The starting design is a nanobody set against a DUF4258 domain-containing protein from Calditrichota, with all three CDR loops reaching a largely helical surface. Every structure and binding effect described here is computed, and none has been measured.

Target sequence: MTHTTLSRHAQQRTGDRGISRVMIDAALAFGQKQRSDGSLYYIMTRRAVRDMLRVFQPDNPDRYRGLVVVCSPDKRTVITCFKNDNWTRKIRHKR

Starting nanobody: EVQLVESGGGLVQPGGSLRLSCVGSGRTDSLFFMGWYRQAPGQEPEFLARILWSGTTQYADSVKGRFTISRDLAKSTVYLQMDYLKPEDTAVYYCNAYSVDTKEEAWGQGTQVTVSS

Predicted complex (target, then binder):
Amino acid sequence: MTHTTLSRHAQQRTGDRGISRVMIDAALAFGQKQRSDGSLYYIMTRRAVRDMLRVFQPDNPDRYRGLVVVCSPDKRTVITCFKNDNWTRKIRHKR
Amino acid sequence: EVQLVESGGGLVQPGGSLRLSCVGSGRTDSLFFMGWYRQAPGQEPEFLARILWSGTTQYADSVKGRFTISRDLAKSTVYLQMDYLKPEDTAVYYCNAYSVDTKEEAWGQGTQVTVSS
Repeated sequence: MTHTTLSRHAQQRTGDRGISRVMIDAALAFGQKQRSDGSLYYIMTRRAVRDMLRVFQPDNPDRYRGLVVVCSPDKRTVITCFKNDNWTRKIRHKR
Repeated sequence: EVQLVESGGGLVQPGGSLRLSCVGSGRTDSLFFMGWYRQAPGQEPEFLARILWSGTTQYADSVKGRFTISRDLAKSTVYLQMDYLKPEDTAVYYCNAYSVDTKEEAWGQGTQVTVSS
């Protein structure tokens, strides 16, 4: 299994914002991948959540929608994570 | 691809214990989870436990406190320790895994567990 560590900032988000490590792992596995400003973004779109639910049924799956996980380019470090449904539209239109 | 092979099933009396093993081979470095299901004749498969690549574990309510999932990453092996076994635990136990690379589940062939007085 691939190991991805959490930055100090990302660790705080799991404690403060109701974003679990399971949710971060799911985003890395199922999220829509986009590259922006030298980082990798994994976005839990409605489609990504639907795809996840075919094989993995967590408690409260609606909490996964809109999760964005930001990783270093080599996918070794989660830099930060947050929830924002509007972000998916903004990323799609970003160059 | 990933191949999974279960072992450790058998006949045990109520209240007894068994430890199942699932050895993965092939491209095991891309697995999101490995886990266990069981299926009794005429029933739908039932999720029991899984361990994610981060080490986080999840359990079905029906087995919490009695079953424990663990792993040995060096051996690509996942274990299911089953304690306080009951006749209703009688089933074929399957190991499964999900590969991020292929976006497919892999399943073992199953191992029979029979709990009988």

Numbering is sequential along each chain. The binder's Phe32, in CDR1, rests against target Asp25, Ala26, Ala29, Phe30 and Phe56. In CDR2, Trp53 and Ser54 hydrogen-bond to target Asp25, while Arg50, Leu52 and Thr56 cover target Val22 and Phe56 between them. CDR3 meets target Ala29, Phe30 and Val55 through Tyr98, Val100 and Glu105. Each round changes the binder and is judged against the parent sequence, the best design so far.

Round 1 tries Ser54Pro + Tyr98Arg and gives a much poorer predicted binder, with no reliable pose. Proline removes the hydroxyl beside target Asp25, while arginine puts a charge where tyrosine lay against the nonpolar target Phe30 and Val55. Either could be responsible.

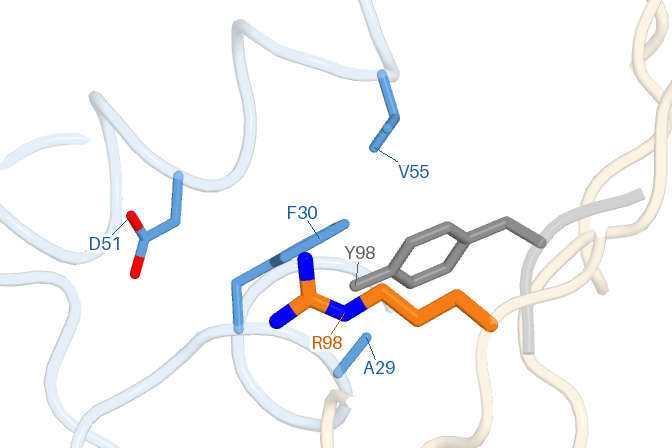
Tyr98Arg near target Phe30 and Val55, with the old side chain gray, the new one orange and target residues blue. Here and below, any dashes link polar atoms that lie close in one sampled model; the description keeps to bonds found in a majority of the models.

In round 2, Asp29Thr + Phe32Met is computed to be unfavorable, and the binder's placement becomes uncertain. Asp29 only grazed target Met1 and Thr2, so suspicion falls on replacing the broad, well-surrounded ring of Phe32 with a flexible chain.

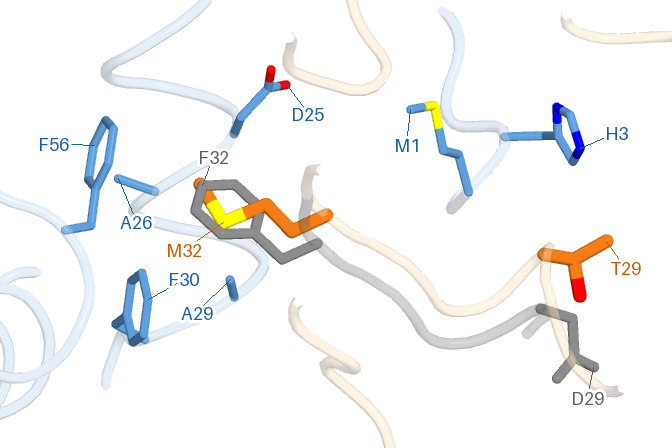
Asp29Thr + Phe32Met with target Met1, Asp25, Ala29, Phe30 and Phe56.

Round 3 makes Tyr98Pro alone, a far poorer predicted binder with no dependable pose. Proline cannot reach across target Phe30 and Val55 as tyrosine does, and it may also distort the base of CDR3.

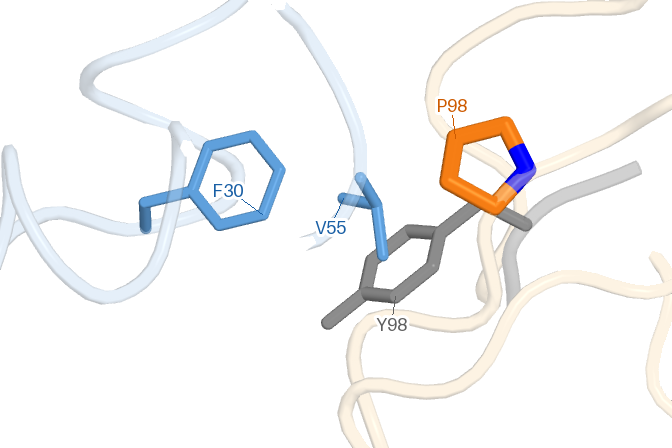
Tyr98Pro beside target Phe30 and Val55.

Leu31Tyr + Phe33Val, in round 4, is computed to be strongly unfavorable. These CDR1 residues only brushed target Met1 and, for Phe33, Val55, so their contacts do not explain why the model cannot settle the complex. They may help shape the loop around Phe32.

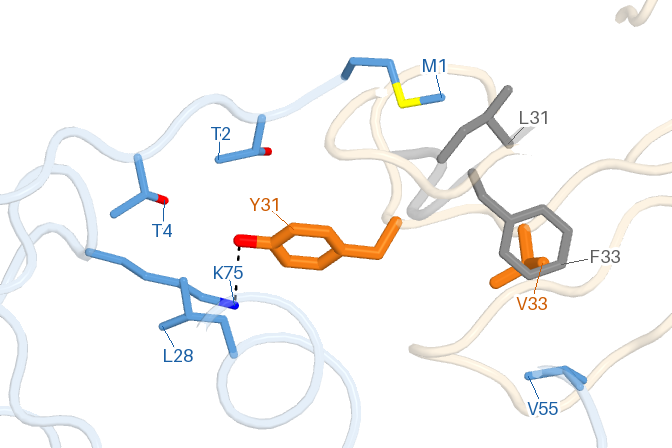
Leu31Tyr + Phe33Val with target Met1, Thr2 and Val55.

Round 5 brings Thr56Ile, a better predicted binder. Threonine in this CDR2 position touched target Val22, and isoleucine also reaches target Arg21, although the binder's Leu52 loses target Phe56. Extra nonpolar surface may help in this setting. The change enters the parent sequence.

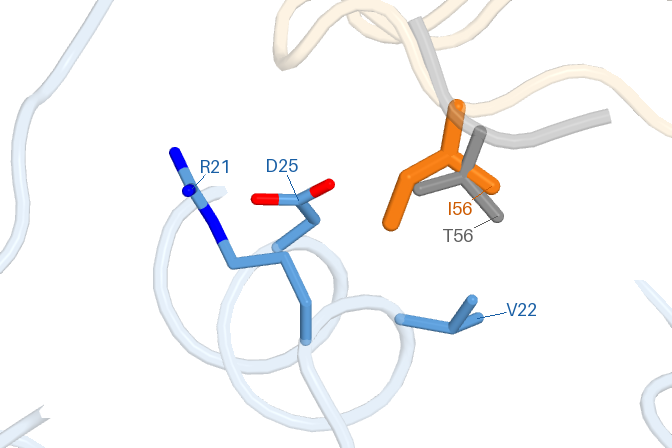
Thr56Ile beside target Arg21, Val22 and Asp25.

Trp53Ile, in round 6, is computed to be neutral and is not kept. In the current parent sequence, tryptophan lies against target Met1, Asp25 and Leu28. Isoleucine trades Leu28 for target Thr2, suggesting that the large ring is dispensable.

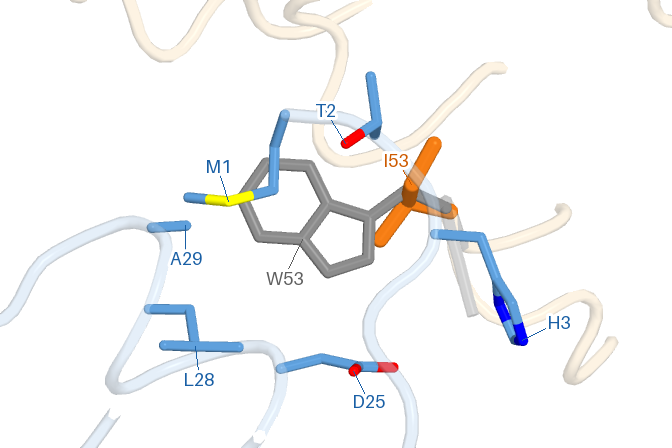
Trp53Ile among target Met1, Thr2, Asp25 and Leu28.

Round 7 pairs Phe32Tyr + Leu52Ile, and the result is a much poorer predicted binder. Tyrosine hydrogen-bonds to the backbone of target Ala26 and reaches Met1, but gives up target Phe56. Isoleucine leaves target Val22 for Asp25 and Phe56. Even with a new hydrogen bond, these modest substitutions seem to upset a close nonpolar fit.

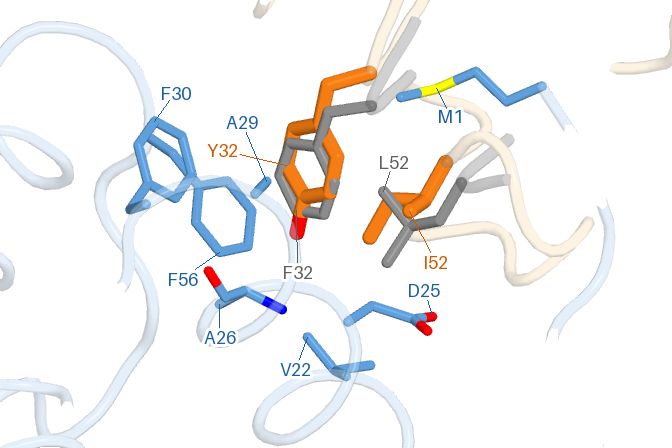
Phe32Tyr + Leu52Ile with target Val22, Asp25, Ala26 and Phe56.

In round 8, Phe32Pro + Tyr98Val is computed to be highly unfavorable, leaving no trustworthy pose. Both rings that met target Phe30 give way to small side chains, which probably cannot fill the space over that nonpolar patch.

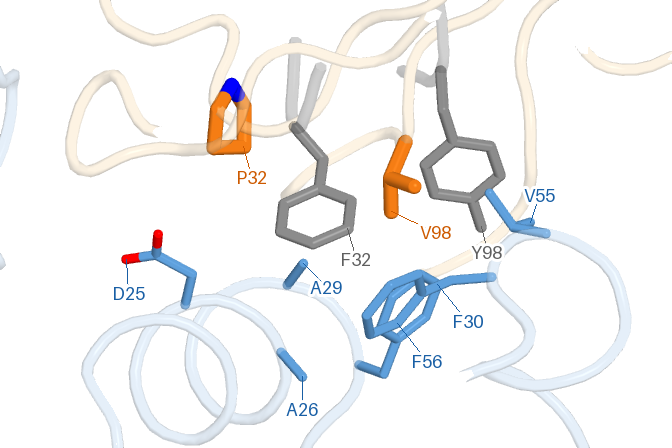
Phe32Pro + Tyr98Val with target Ala29, Phe30, Val55 and Phe56.

Round 9 tests Asp29Phe + Tyr98Phe, a far poorer predicted binder whose position is also unresolved. Asp29 had a backbone hydrogen bond with target Met1, which a bulky replacement might disturb. Position 98 keeps a ring for target Phe30 and Val55 but loses its hydroxyl. The two effects cannot be separated.

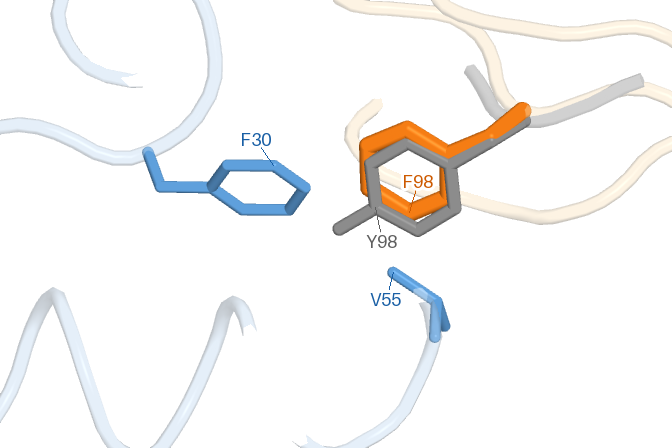
Tyr98Phe beside target Phe30 and Val55.

With Trp53Ser + Lys103Arg, round 10 yields a better predicted binder. Serine gives up the tryptophan's contact with target Leu28 but hydrogen-bonds to target Thr2 and Asp25. In CDR3, Lys103 had no lasting contact, whereas arginine hydrogen-bonds to the target backbone from Leu28 to Gly31 and lies against Phe30 and Lys33. Its guanidinium group suits the carbonyls exposed at a helix end, which may offset the nearby positive charge of Lys33.

Elsewhere, the binder's Leu31 and Arg50 gain hydrogen bonds to the backbone of target Thr2 and Val55, respectively, while Ser54 loses its bond to target Asp25. Both changes are carried forward and share the credit.

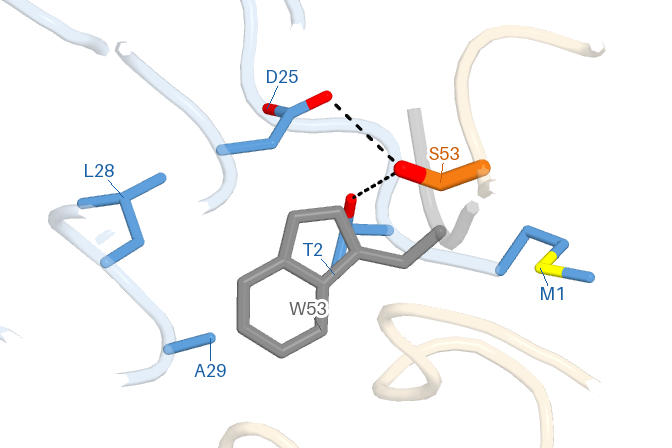
Trp53Ser near target Met1, Thr2, Asp25 and Leu28.

Round 11, Val100Ser, is computed to be neither favorable nor unfavorable. Serine keeps valine's contact with target Ala29 but not Thr2, and the binder's Leu31 and Ser53 lose their hydrogen bonds to Thr2. Those links appear expendable here. Valine stays.

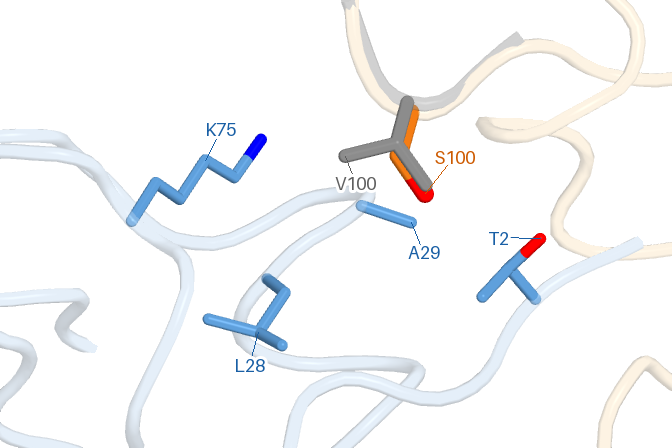
Val100Ser near target Thr2 and Ala29.

Leu52Ile + Arg103His makes round 12 a poorer predicted binder. Isoleucine again trades target Val22 for Asp25. The shorter histidine merely skims target Ala29, losing all of arginine's bonds to the helix end. That loss is a plausible cause, though Leu52Ile was also part of the unfavorable pair in round 7.

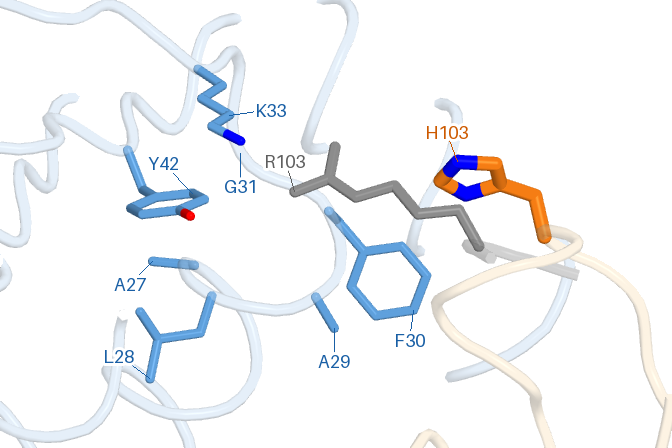
Arg103His near target Leu28, Ala29, Phe30, Gly31 and Lys33.

In round 13, Ser30Leu + Ile51Met is an equally good predicted binder and is set aside. Position 30 in CDR1 stays at the fringe, near target Thr2, while methionine in CDR2 firms up a faint contact with target Met1. Added nonpolar surface at this edge seems to offer little.

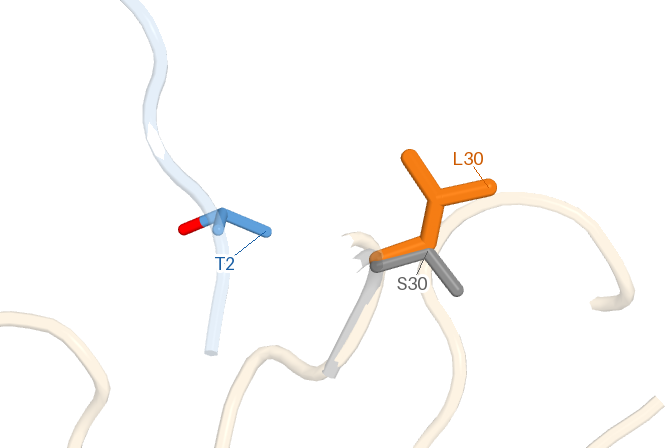
Ser30Leu beside target Thr2.

Round 14 introduces Ser53Trp + Glu105Leu, which is computed to be unfavorable. Tryptophan lies against target Met1 and His3 without serine's hydrogen bonds to target Thr2 and Asp25. Leucine, though nonpolar, makes less contact with target Val55 than glutamate did. Both sites may prefer polar groups in this parent sequence.

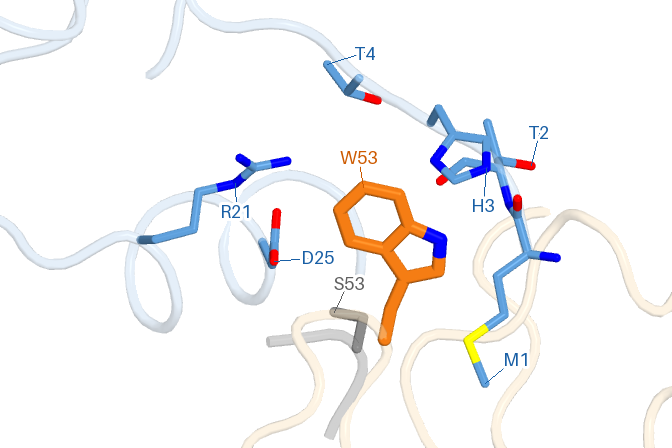
Ser53Trp with target Met1, Thr2, His3 and Asp25.

Arg50Leu + Tyr98Trp, in round 15, is a much poorer predicted binder. Leucine still touches target Phe56 but cannot replace arginine's hydrogen bond to the target Val55 backbone. Tryptophan keeps target Phe30 and Val55 and bonds to the Ala29 backbone, yet the binder's Ser53 loses its hydrogen bonds. The larger ring may be nudging the interface out of place.

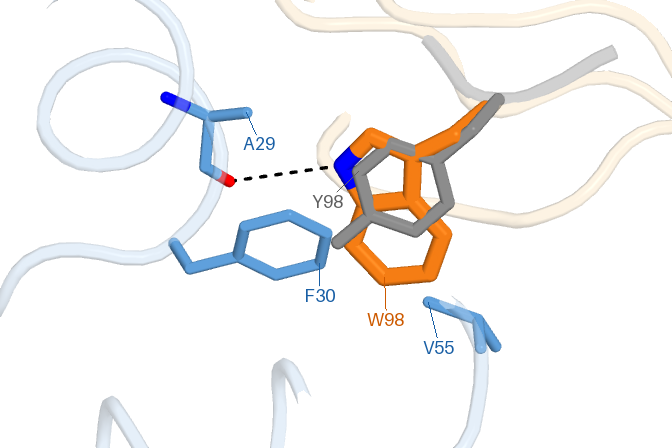
Tyr98Trp against target Ala29, Phe30 and Val55.

Round 16 combines Ile56Thr + Glu105Gln and is computed to be favorable. Isoleucine had lost target Arg21 in round 10 and only grazed Val22, as the restored threonine does, so its earlier advantage may have lapsed. Glutamine keeps glutamate's contact with target Val55, and a neutral group plausibly sits more easily beside that nonpolar residue. The binder's Tyr98 gains a hydrogen bond to the target Ala29 backbone, and framework Arg71 meets target Met1 as Ser53 leaves it. The pair joins the parent sequence.

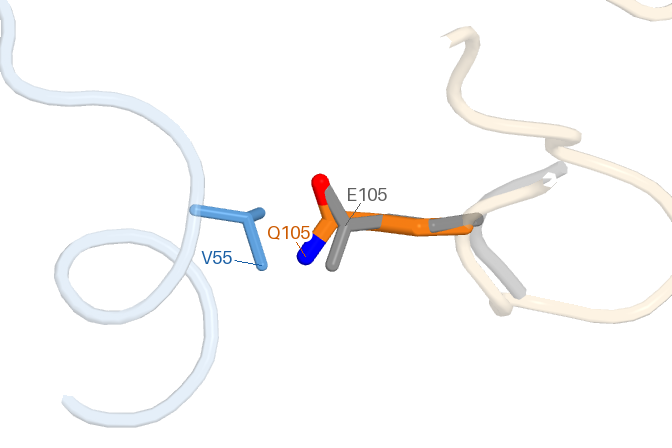
Glu105Gln beside target Val55.

In round 17, Leu31Ala is a poorer predicted binder. The backbone hydrogen bond to target Thr2 survives, but alanine is too short to keep leucine's contact with target Met1, and the binder's Arg71 loses Met1 too. This single change suggests that the leucine side chain helps seat the target's N-terminus.

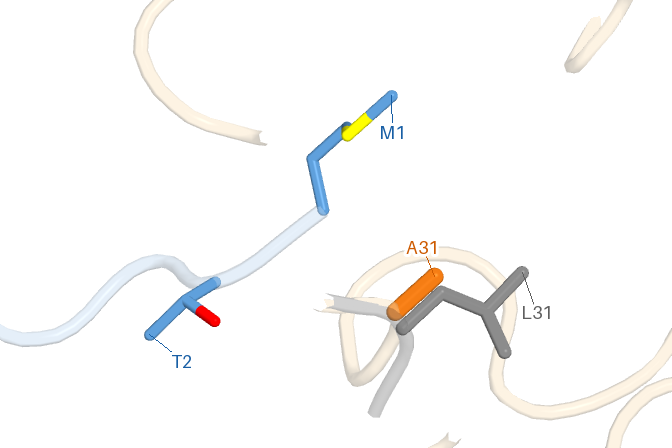
Leu31Ala next to target Met1 and Thr2.

Ser30Pro + Arg50Ser, in round 18, is computed to be unfavorable. Proline sits closer against target Thr2, but the binder's Thr28 and Asp29 lose their backbone bonds to target Met1 and Thr2, perhaps because the loop stiffens. Serine at position 50 loses both arginine's bond to the target Val55 backbone and its contact with Phe56. Either side could account for the decline.

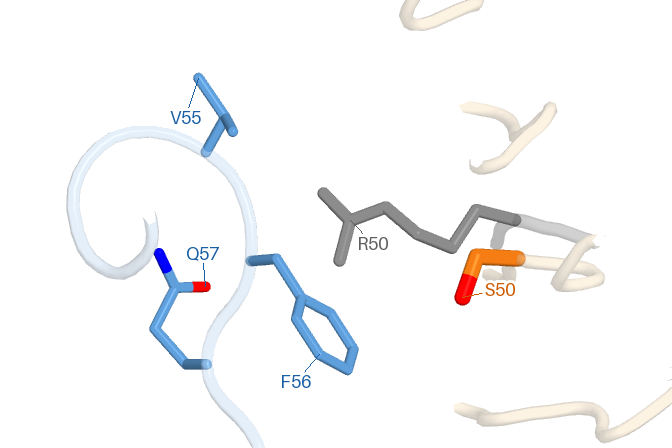
Arg50Ser near target Val55, Phe56 and Gln57.

The best design comes from round 16 and differs from the start by Trp53Ser + Lys103Arg + Glu105Gln. It is a far better predicted binder than the starting nanobody, with a confidently modelled interface.

Final sequence: EVQLVESGGGLVQPGGSLRLSCVGSGRTDSLFFMGWYRQAPGQEPEFLARILSSGTTQYADSVKGRFTISRDLAKSTVYLQMDYLKPEDTAVYYCNAYSVDTREQAWGQGTQVTVSS

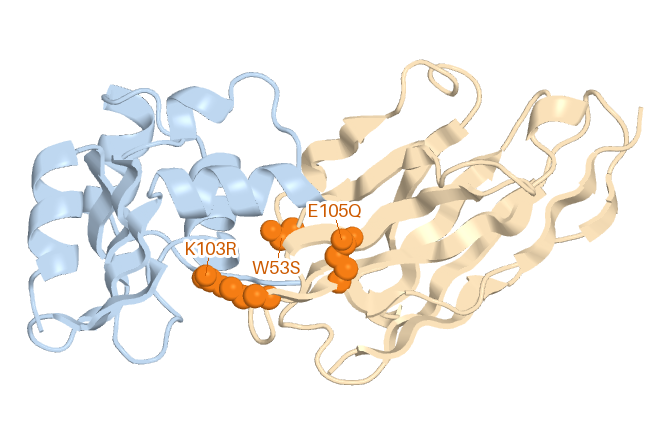
The final complex, with the target pale blue, the binder pale orange and side chains that differ from the start as orange spheres.

For this target, the predictions favor a nonpolar center with hydrogen bonds around it. The binder's Phe32 and Tyr98 cover target Ala29, Phe30, Val55 and Phe56 between them, and Leu52 bridges target Val22 and Phe56. Every design that altered one of these three is a poorer predicted binder, though only Tyr98Pro was tested alone.

Around that center, the favored residues are arginines at binder positions 103 and 50, long enough to reach the target backbone at Leu28 to Gly31 and at Val55. A small hydroxyl-bearing residue at 53 suits target Thr2 and Asp25, and a neutral glutamine at 105 suits target Val55. These preferences come from paired changes, so their individual weights are uncertain. CDR1 pairs its backbone with the target's N-terminus, and leucine at 31 is favored over alanine for contact with Met1.

Binder positions 30, 51, 56 and 100 appear more forgiving. The predictions argue against shortening the two arginines, placing prolines in the interface, or replacing the central aromatics, even with close relatives that offer a new hydrogen bond.